The target is a haloacid dehalogenase-like hydrolase domain-containing protein from land plants: MRNSLAGAVLPIRRLAIMATAGANSHAKPPLKGIVFDMDGTLTVPCIDFQLMYKRTLGEDHPDVVNNSPIDILHEISSWSPDKQVRAYAIITEIEKEAHGKLQIMPGAKEVCSFLDVRRIRRGLITRNVKDSVDYFHSRFGLKAFAPALSREFTPYKPSPAPLLHICDVWGMSPSQVMMVGDSASDDIVCGNRAGALTCLLDESGRYETGSLPDEQTPTHKIQSFYDIISILDNYDLQSAETG

The starting design is a 68-residue minibinder: MEEYTLEEFDPADHPDFPDADAAYFLKVGDHFGFLFIKDGKFYLVDLRIGKPPKEFDSLDEAIDFLLQ

Structure prediction before any mutation:
């Protein structure tokens, strides 16, 4: 009976170590919260960016023709107000069309469950619009990321402002918060500028180890969202207290 | 002797098995899982592969599976 777990017999050949507060945390740095990017991090990439660029920049634009990297929001920021309105309408339409193809990133539900059972706060920062964040939450039935900051929060990534805002809402030092994302120039820069820990999700292996500029160099680099639990095991996870 | 760590949590906090009799975060070395107990059976979710809970008759069997 003393060797039972909810009435089940415990294995004799294995040693149970029940978790106790602070027993494993003496040498580990604290972590109080984690913030995620949405597209390509919490969700599988599904936005038709080539169509977006063709319709906003034109089929003959050199970066469209050459399939070069494009930061569309930066590209249109210098356009006249009327052109910006039309470009944002196109961008929003294509982002909304992607809703029908939206898939949760493998590992995201498990990591969220892990954080929630430990009462670790989790937030979201995206350059997508609020409607897409609302759709994400309704589509997958996840407990809401709080705060969840969308493109309407300005300045957006790679500015540290949205991450610093979340830290302020939580009453946490940025040094005790981790920013997780799939873009070194966007998510990792945002986190590094805020003074946060950073985790780069690089499923495709597009980033060579040691090749990133200092500001784009993450604290951790992983190839699977499932690896986040292993990363978090290196920290003293400090649960949120509620008043 | 292999060591394992259990940290209990409220099964209502997990969407896949809210009516379990007990729920634990299970760590064995660098392997992680959710372990649920219901009606004397063990159900394991391996947190590295994200599959539905798998049923076992004993904790030993669940740990053996997790270590594969």
């Amino acid at each position: 009976m003393r060797n039972s777990l909810a009435g089940a017999v415990l294995p004799i050949r294995r040693l149970a170590i029940m978790a106790t507060a602070g027993a494993n945390s003496h040498a580990k740095p604290p972590l109080k919260g984690i913030v995620f990017d949405m597209d390509g991090t919490l969700t599988v990439p599904c936005i038709d960016f080539q169509l977006m660029y063709k319709r906003t920049l034109g089929e003959d634009h050199p970066d469209v023709v050459n399939n070069s990297p494009i930061d569309i929001l930066h590209e249109i920021s210098s356009w006249s107000p009327d052109k910006q309105v039309r470009a944002y309408a196109i961008i929003t339409e294509i982002e909304k069309e992607a809703h029908g193809k939206l898939q949760i990133m493998p590992g995201a539900k498990e990591v969220c469950s892990f954080l929630d059972v430990r009462r670790i706060r989790r937030g979201l920062i995206t350059r997508n619009v609020k409607d897409s964040v609302d759709y994400f939450h309704s589509r997958f039935g996840l407990k809401a990321f709080a705060p969840a900051l969308s493109r309407e929060f300005t300045p957006y990534k790679p500015s540290p402002a949205p991450l610093l805002h979340i830290c302020d809402v939580w009453g946490m030092s940025p040094s005790q918060v981790m920013m997780v994302g799939d873009s070194a120039s966007d998510d990792i820069v945002c986190g590094n500028r805020a003074g946060a820990l950073t985790c780069l999700l690089d499923e495709s292996g597009r980033y060579e180890t040691g090749s990133l500029p200092d500001e784009q160099t993450p604290t951790h680099k992983i190839q699977s969202f499932y690896d986040i639990i292993s990363i978090l095991d290196n920290y003293d996870l400090q649960s949120a207290e509620t008043g | 002797m292999e060591e394992y760590t259990l940290e209990e949590f409220d099964p209502a906090d997990h969407p896949d098995f809210p009516d379990a009799d007990a729920a634990y975060f299970l760590k064995v070395g660098d392997h992680f899982g959710f372990l649920f107990i219901k009606d004397g059976k063990f159900y394991l979710v391996d947190l590295r592969i994200g599959k539905p809970p798998k049923e076992f008759d004993s904790l030993d069997e669940a740990i053996d599976f997790l270590l594969q």

The site has two main parts. The binder's first strand pairs with the target's strand around Leu15 to Met18, while acidic binder residues meet the nearby Arg13 and Arg14. The binder's sheet also covers a helical patch of the target, where Phe114, Val117 and Ile229 lie among charged side chains. Every structure and outcome here is computed, not measured. Each design mutates the parent sequence, meaning the best binder so far.

Does F25I, which replaces a second-strand ring resting on the target's Phe114 and Arg118, make this a weaker binder? No, it is predicted to be a much stronger one. Ile25 keeps both contacts and adds the target's Val117, so a compact, branched side chain probably fits this patch better. The mutation enters the parent sequence.

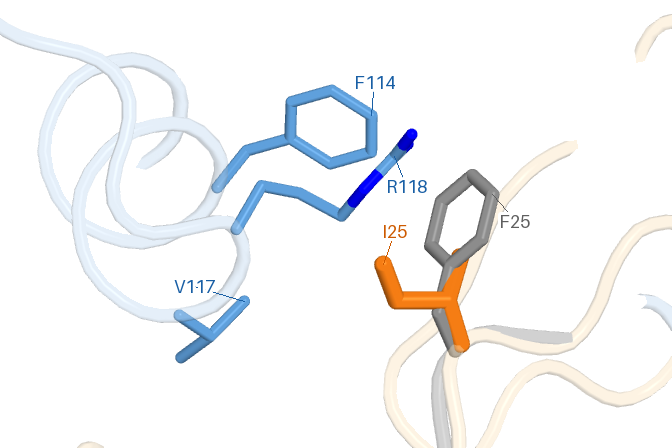
F25I is shown with the old side chain gray, the new one orange, and target Phe114, Val117 and Arg118 blue. Throughout, dashed lines are the polar contacts of just the one model drawn; the text follows the consensus of the predictions, so the two can differ.

In the binder's sheet, Lys27 forms a salt bridge with the target's Asp233, and Phe32 lies against its Ile229 and Asp233. Should we expect K27Q with F32D to boost binding? No, expect a decline. The bridge disappears, Asp32 brings a negative charge near the target's Asp233, and the binder shifts. Trading attraction for repulsion is a plausible cause, though the two mutations cannot be separated.

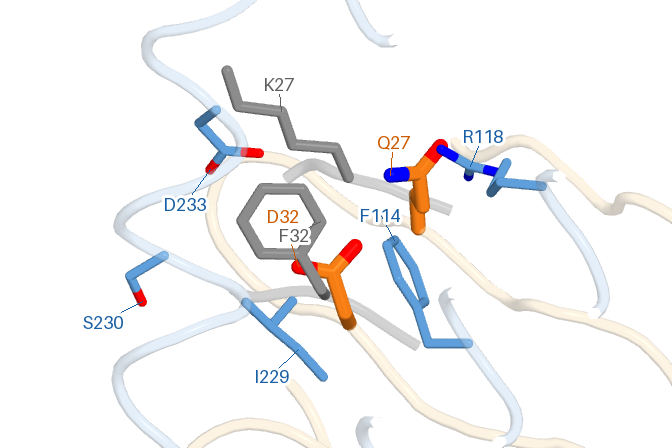
K27Q and F32D appear with target Arg118, Ile229 and Asp233.

Does binding survive A22Y and G50W intact, when the binder's Ala22 only grazes the target's Ala6 and its loop residue Gly50 makes a backbone hydrogen bond to the target's Tyr226? No, predicted binding weakens sharply, and no reliable bound arrangement emerges. Two large rings may find no room, or the loop may need glycine's flexibility.

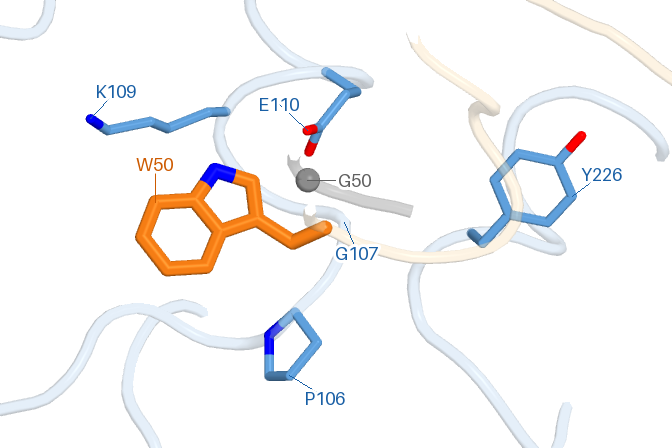
G50W is shown near target Lys109, Glu110 and Tyr226.

The binder's Glu2 forms a salt bridge with the target's Arg14 and a backbone bond with its Leu15, while loop residue Phe9 touches the target's Val117. Do E2R and F9D make a weaker binder? Yes, far weaker in the prediction, which cannot place it with confidence. Arginine facing arginine could be responsible, as could a charge replacing a hydrophobic contact.

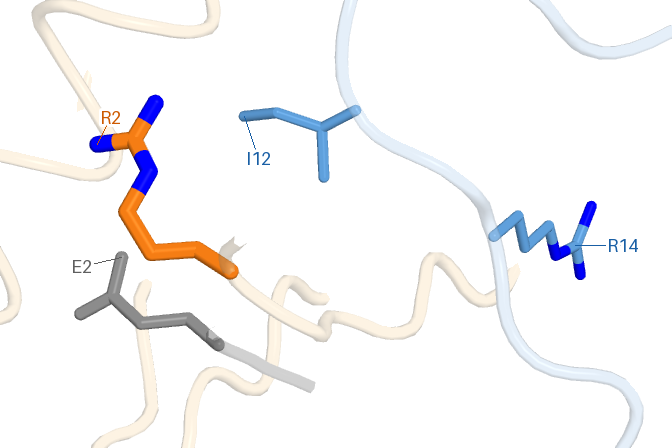
E2R appears beside target Ile12 and Arg14.

On the binder, Thr5 touches the target's Ala19, His14 touches its Val117, and helical Asp60 forms salt bridges with its Arg13 and Arg14. Should we expect a boost from T5I, H14D and D60E? No, expect a steep decline. There is no dependable complex to inspect. Aspartate may sit poorly against valine, or the longer glutamate may upset the arginine pairing.

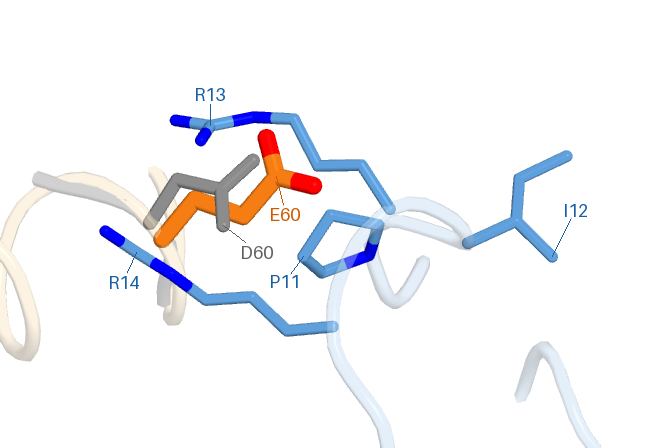
D60E is overlaid on the parent's pose, with target Pro11, Arg13 and Arg14.

Does binding come through T5I, A23G and G29K intact, given that the binder's Thr5 meets the target's Ala19 and the other two have no lasting target contact? Yes, and it is predicted to improve. Ile5 now lies against the target's Ile17, and the binder's Tyr24 reaches Met18, while Gly23 and Lys29 stay unengaged. Isoleucine suits a strand with hydrophobic neighbours, which may explain the gain, but the credit belongs to the set. All three join the parent sequence.

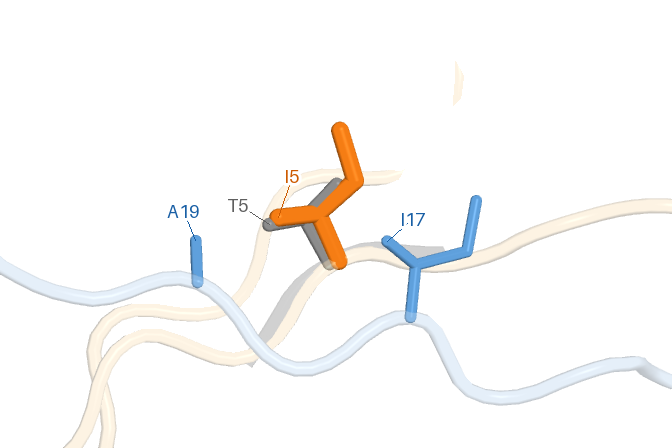
T5I is shown with target Ile17 and Ala19.

The binder's Leu6 pairs its backbone with the target's Ile17 and Ala19 and leans on Met18, whereas its Asp21 has no steady partner. Do L6I and D21V weaken binding? Yes, severely in the model, leaving the binder's placement uncertain. Branching next to the backbone might crowd the strand pairing, although D21V could instead disturb the binder's fold.

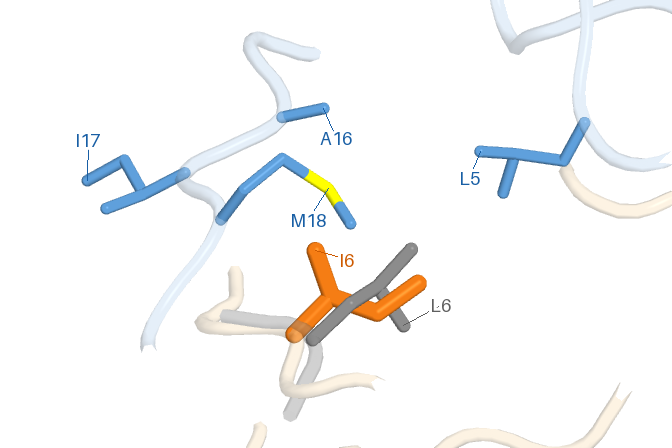
L6I is overlaid on the parent's pose, near target Leu5, Ile17 and Met18.

Should we expect D16A, at a loop residue that forms a salt bridge with the target's Lys109, to boost binding? No, expect a large drop. Ala16 makes no lasting contact with the target. This lone mutation shows that the aspartate matters in this parent, probably through its charge and perhaps also by shaping the loop.

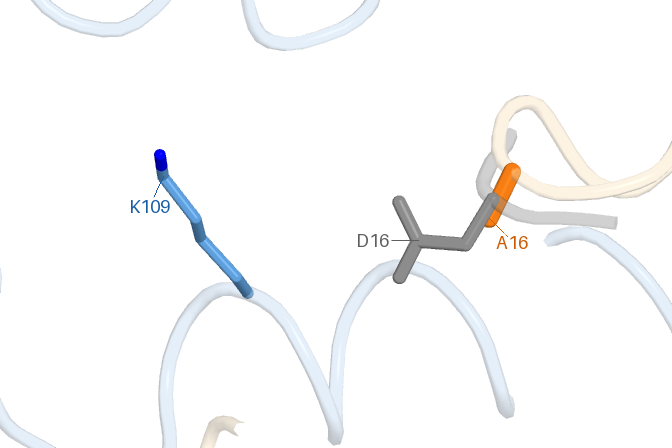
D16A appears with target Lys109.

Does binding survive D64R, which reverses a helix charge paired with the target's Arg13 and Arg14? Not intact, since predicted binding weakens. Arg64 finds no stable partner, and the binder's Met1 loses its hold on target residues Arg13 to Leu15. The target's arginines presumably repel the new positive charge.

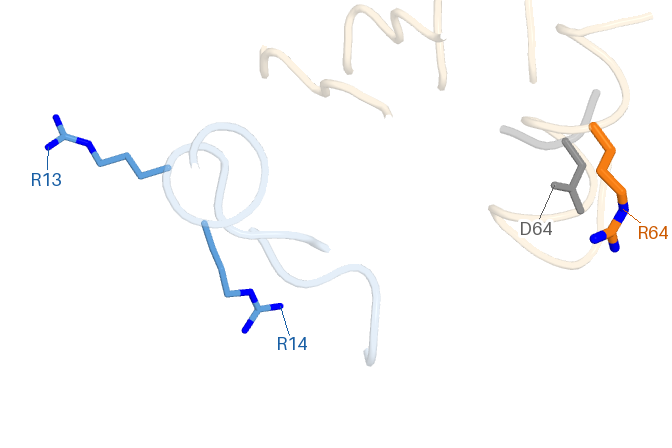
D64R is shown with target Arg13 and Arg14.

The binder's Leu6, Phe9 and Ile37 rest on the target's Met18, Val117 and Leu5, respectively. Do L6E, F9D and I37V make a weaker binder? Yes, a much weaker one is predicted, with no trustworthy docking. Putting acids at two hydrophobic contacts is the likely cost. F9D has now featured in two poor designs, though neither isolates it.

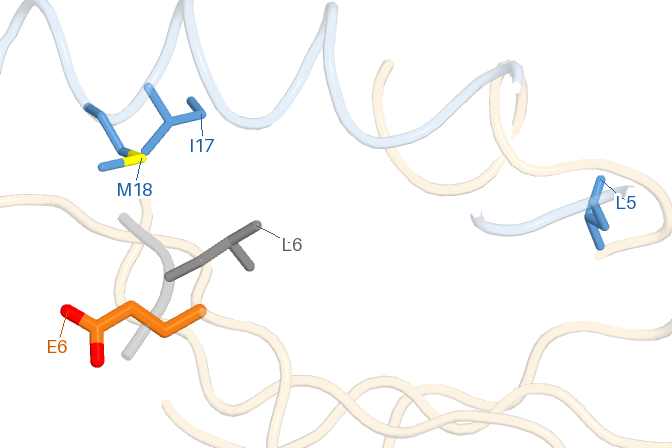
L6E appears among target Leu5, Ile17 and Met18.

Val45, on the binder's fourth strand, has no steady target contact, and loop residue Ile49 just brushes the target's Glu110 and Tyr226. Should we expect V45K with I49N to boost binding? Yes, a boost is predicted. Lys45 lies against the target's Glu110 and forms a salt bridge with it, while Asn49 remains marginal. Lysine's reach and charge offer the likelier explanation, although it is not tested alone. Both mutations pass into the parent sequence.

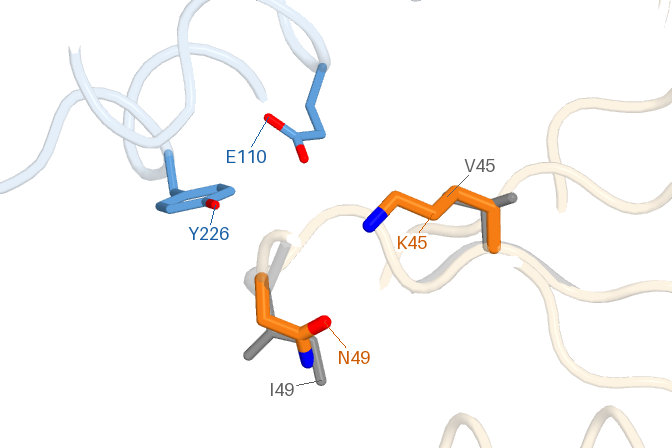
V45K and I49N are shown with target Glu110 and Tyr226.

Does R48S, at a loop position that only skims the target's Tyr226, make this a weaker binder? No, predicted binding is essentially unchanged. Ser48 skims the same residue, suggesting that the long side chain adds little. Some contacts elsewhere lapse, including the bridge from binder Asp64 to target Arg13, and the parent sequence keeps Arg48.

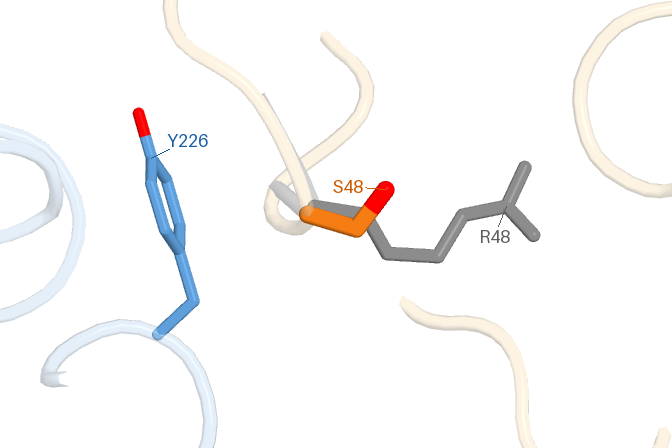
R48S appears beside target Tyr226.

Should we expect a boost from pairing R48S, again beside the target's Tyr226, with F17M, at a loop residue lacking any steady target contact? No, expect a decline. Met17 is equally unengaged, so local contacts do not explain the result. Since R48S alone is neutral, suspicion falls on F17M or the combination, and the binder's Phe17 may support its own loop.

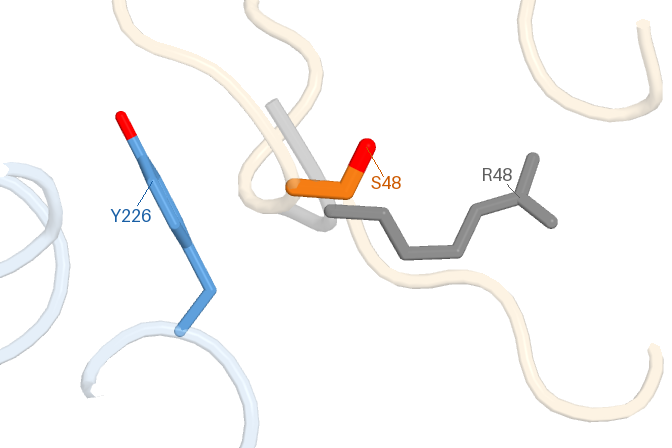
R48S in this design is shown with target Tyr226.

The binder's Ile5 touches the target's Ile17, Arg48 brushes its Tyr226, and Asp64 bridges its Arg13 and Arg14. Does binding survive I5V, R48K and D64E intact? Yes, the prediction is about the same. Val5 meets the target's Ala19 instead, Lys48 stays peripheral, and Glu64 keeps only the bridge to Arg14. Each mutation preserves chemical character, which probably explains the tolerance. The parent sequence stands.

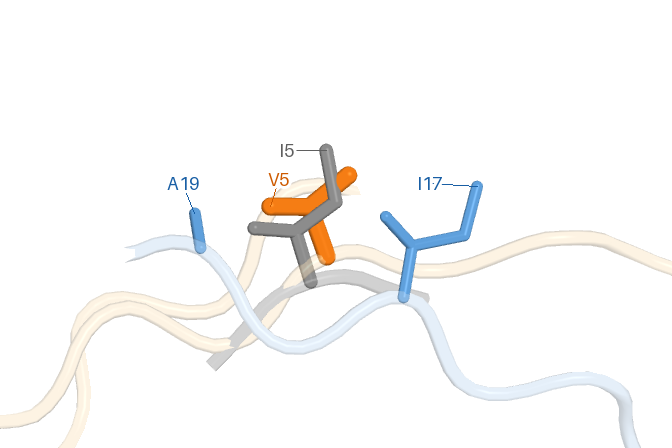
I5V appears with target Ile17 and Ala19.

Do I5T, I25F and N49T make a weaker binder, when its Ile5 rests on the target's Ile17, its Ile25 spans Phe114, Val117 and Arg118, and its Asn49 grazes Glu110 and Tyr226? Yes, predicted binding is far weaker. Thr5 loses steady contact, Phe25 reaches only the target's Phe114, and Thr49 remains marginal. The two reversions probably do the damage by thinning the packing in both parts of the site.

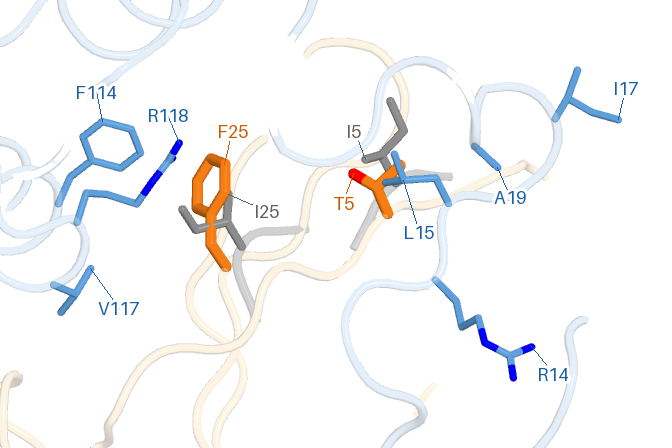
I5T and I25F are shown with target Ile17, Phe114, Val117 and Arg118.

The binder's Glu3 lies along the target's Leu15 and Ile17, its third-strand Phe34 covers Ser113, Phe114 and Val117, and its Asn49 sits at the rim. Should we expect E3I, F34S and N49T to boost binding? No, expect a severe decline, with no convincing bound structure. Serine cannot cover the surface that a phenyl ring does, making F34S the leading suspect, though an unproven one.

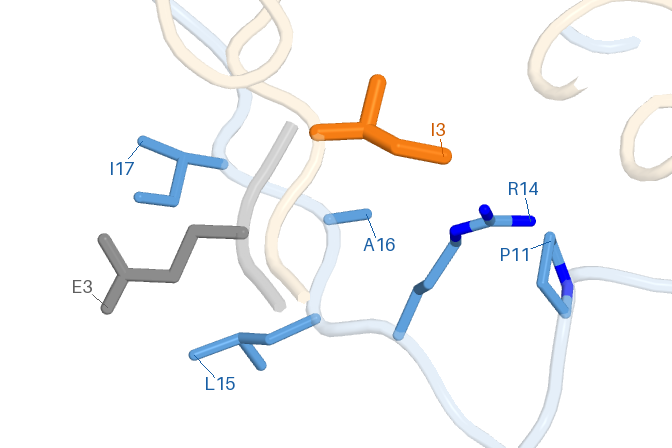
E3I is overlaid on the parent's pose, beside target Leu15, Ala16 and Ile17.

The binder's Glu8 hydrogen-bonds to the target's Ser4, its Phe9 and Asp13 touch Val117, and Asp13 also forms a salt bridge with the target's Arg119. Does binding survive E8R, F9Y and D13Y intact? No, it weakens greatly in the prediction, and the binder has no well-defined position. Losing the bridge while adding bulk around Val117 may be responsible.

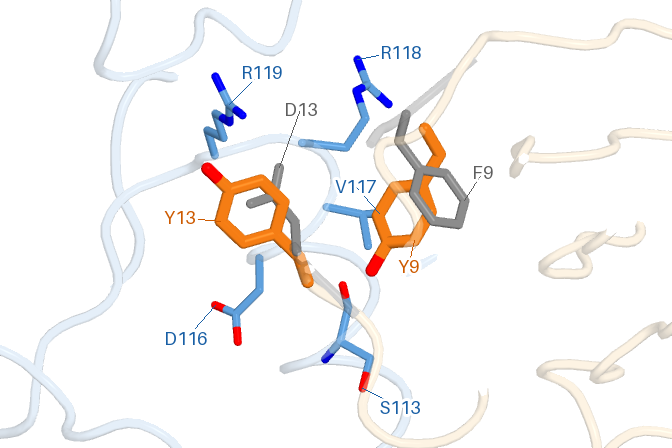
F9Y and D13Y are overlaid on the parent's pose, with target Val117, Arg118 and Arg119.

The best design overall carries T5I, A23G, F25I, G29K, V45K and I49N. It has a confidently modelled interface and is predicted to bind far better than the start: MEEYILEEFDPADHPDFPDADAGYILKVKDHFGFLFIKDGKFYLKDLRNGKPPKEFDSLDEAIDFLLQ

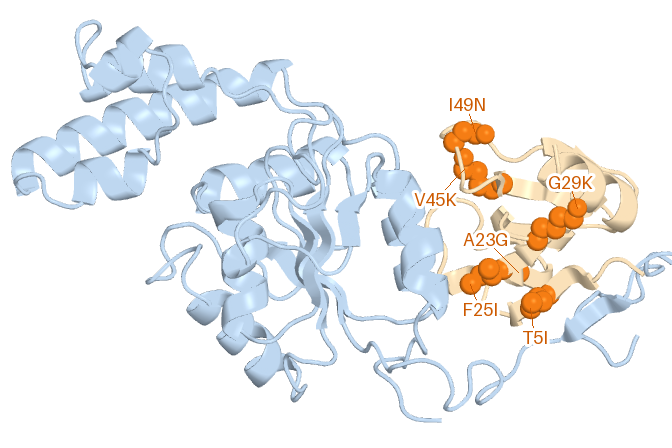
The final complex has the target in pale blue and the binder in pale orange, with side chains that differ from the start as orange spheres.

What, then, does this target want? Along its strand, the predictions favor backbone pairing through binder positions 2, 4 and 6, with leucine retained at 6 and isoleucine or valine at 5. Over its helical patch they favor hydrophobic cover. Isoleucine at binder position 25 has the clearest support, while the case for keeping Phe9, Phe32 and Phe34 comes from combined mutations.

Around that core, the predictions favor complementary charges: acids at binder positions 2, 60 and 64 for the target's Arg13 and Arg14, an acid at 13 for its Arg119, and lysines at 27 and 45 for its Asp233 and Glu110. The binder's Asp16 is also worth keeping, although its bridge to the target's Lys109 is not among the final contacts. Position 48 appears tolerant. The designs predicted to fare poorly suggest avoiding like charges face to face, acids or small polar residues at hydrophobic contacts, and bulky rings replacing the binder's Ala22 and Gly50 together.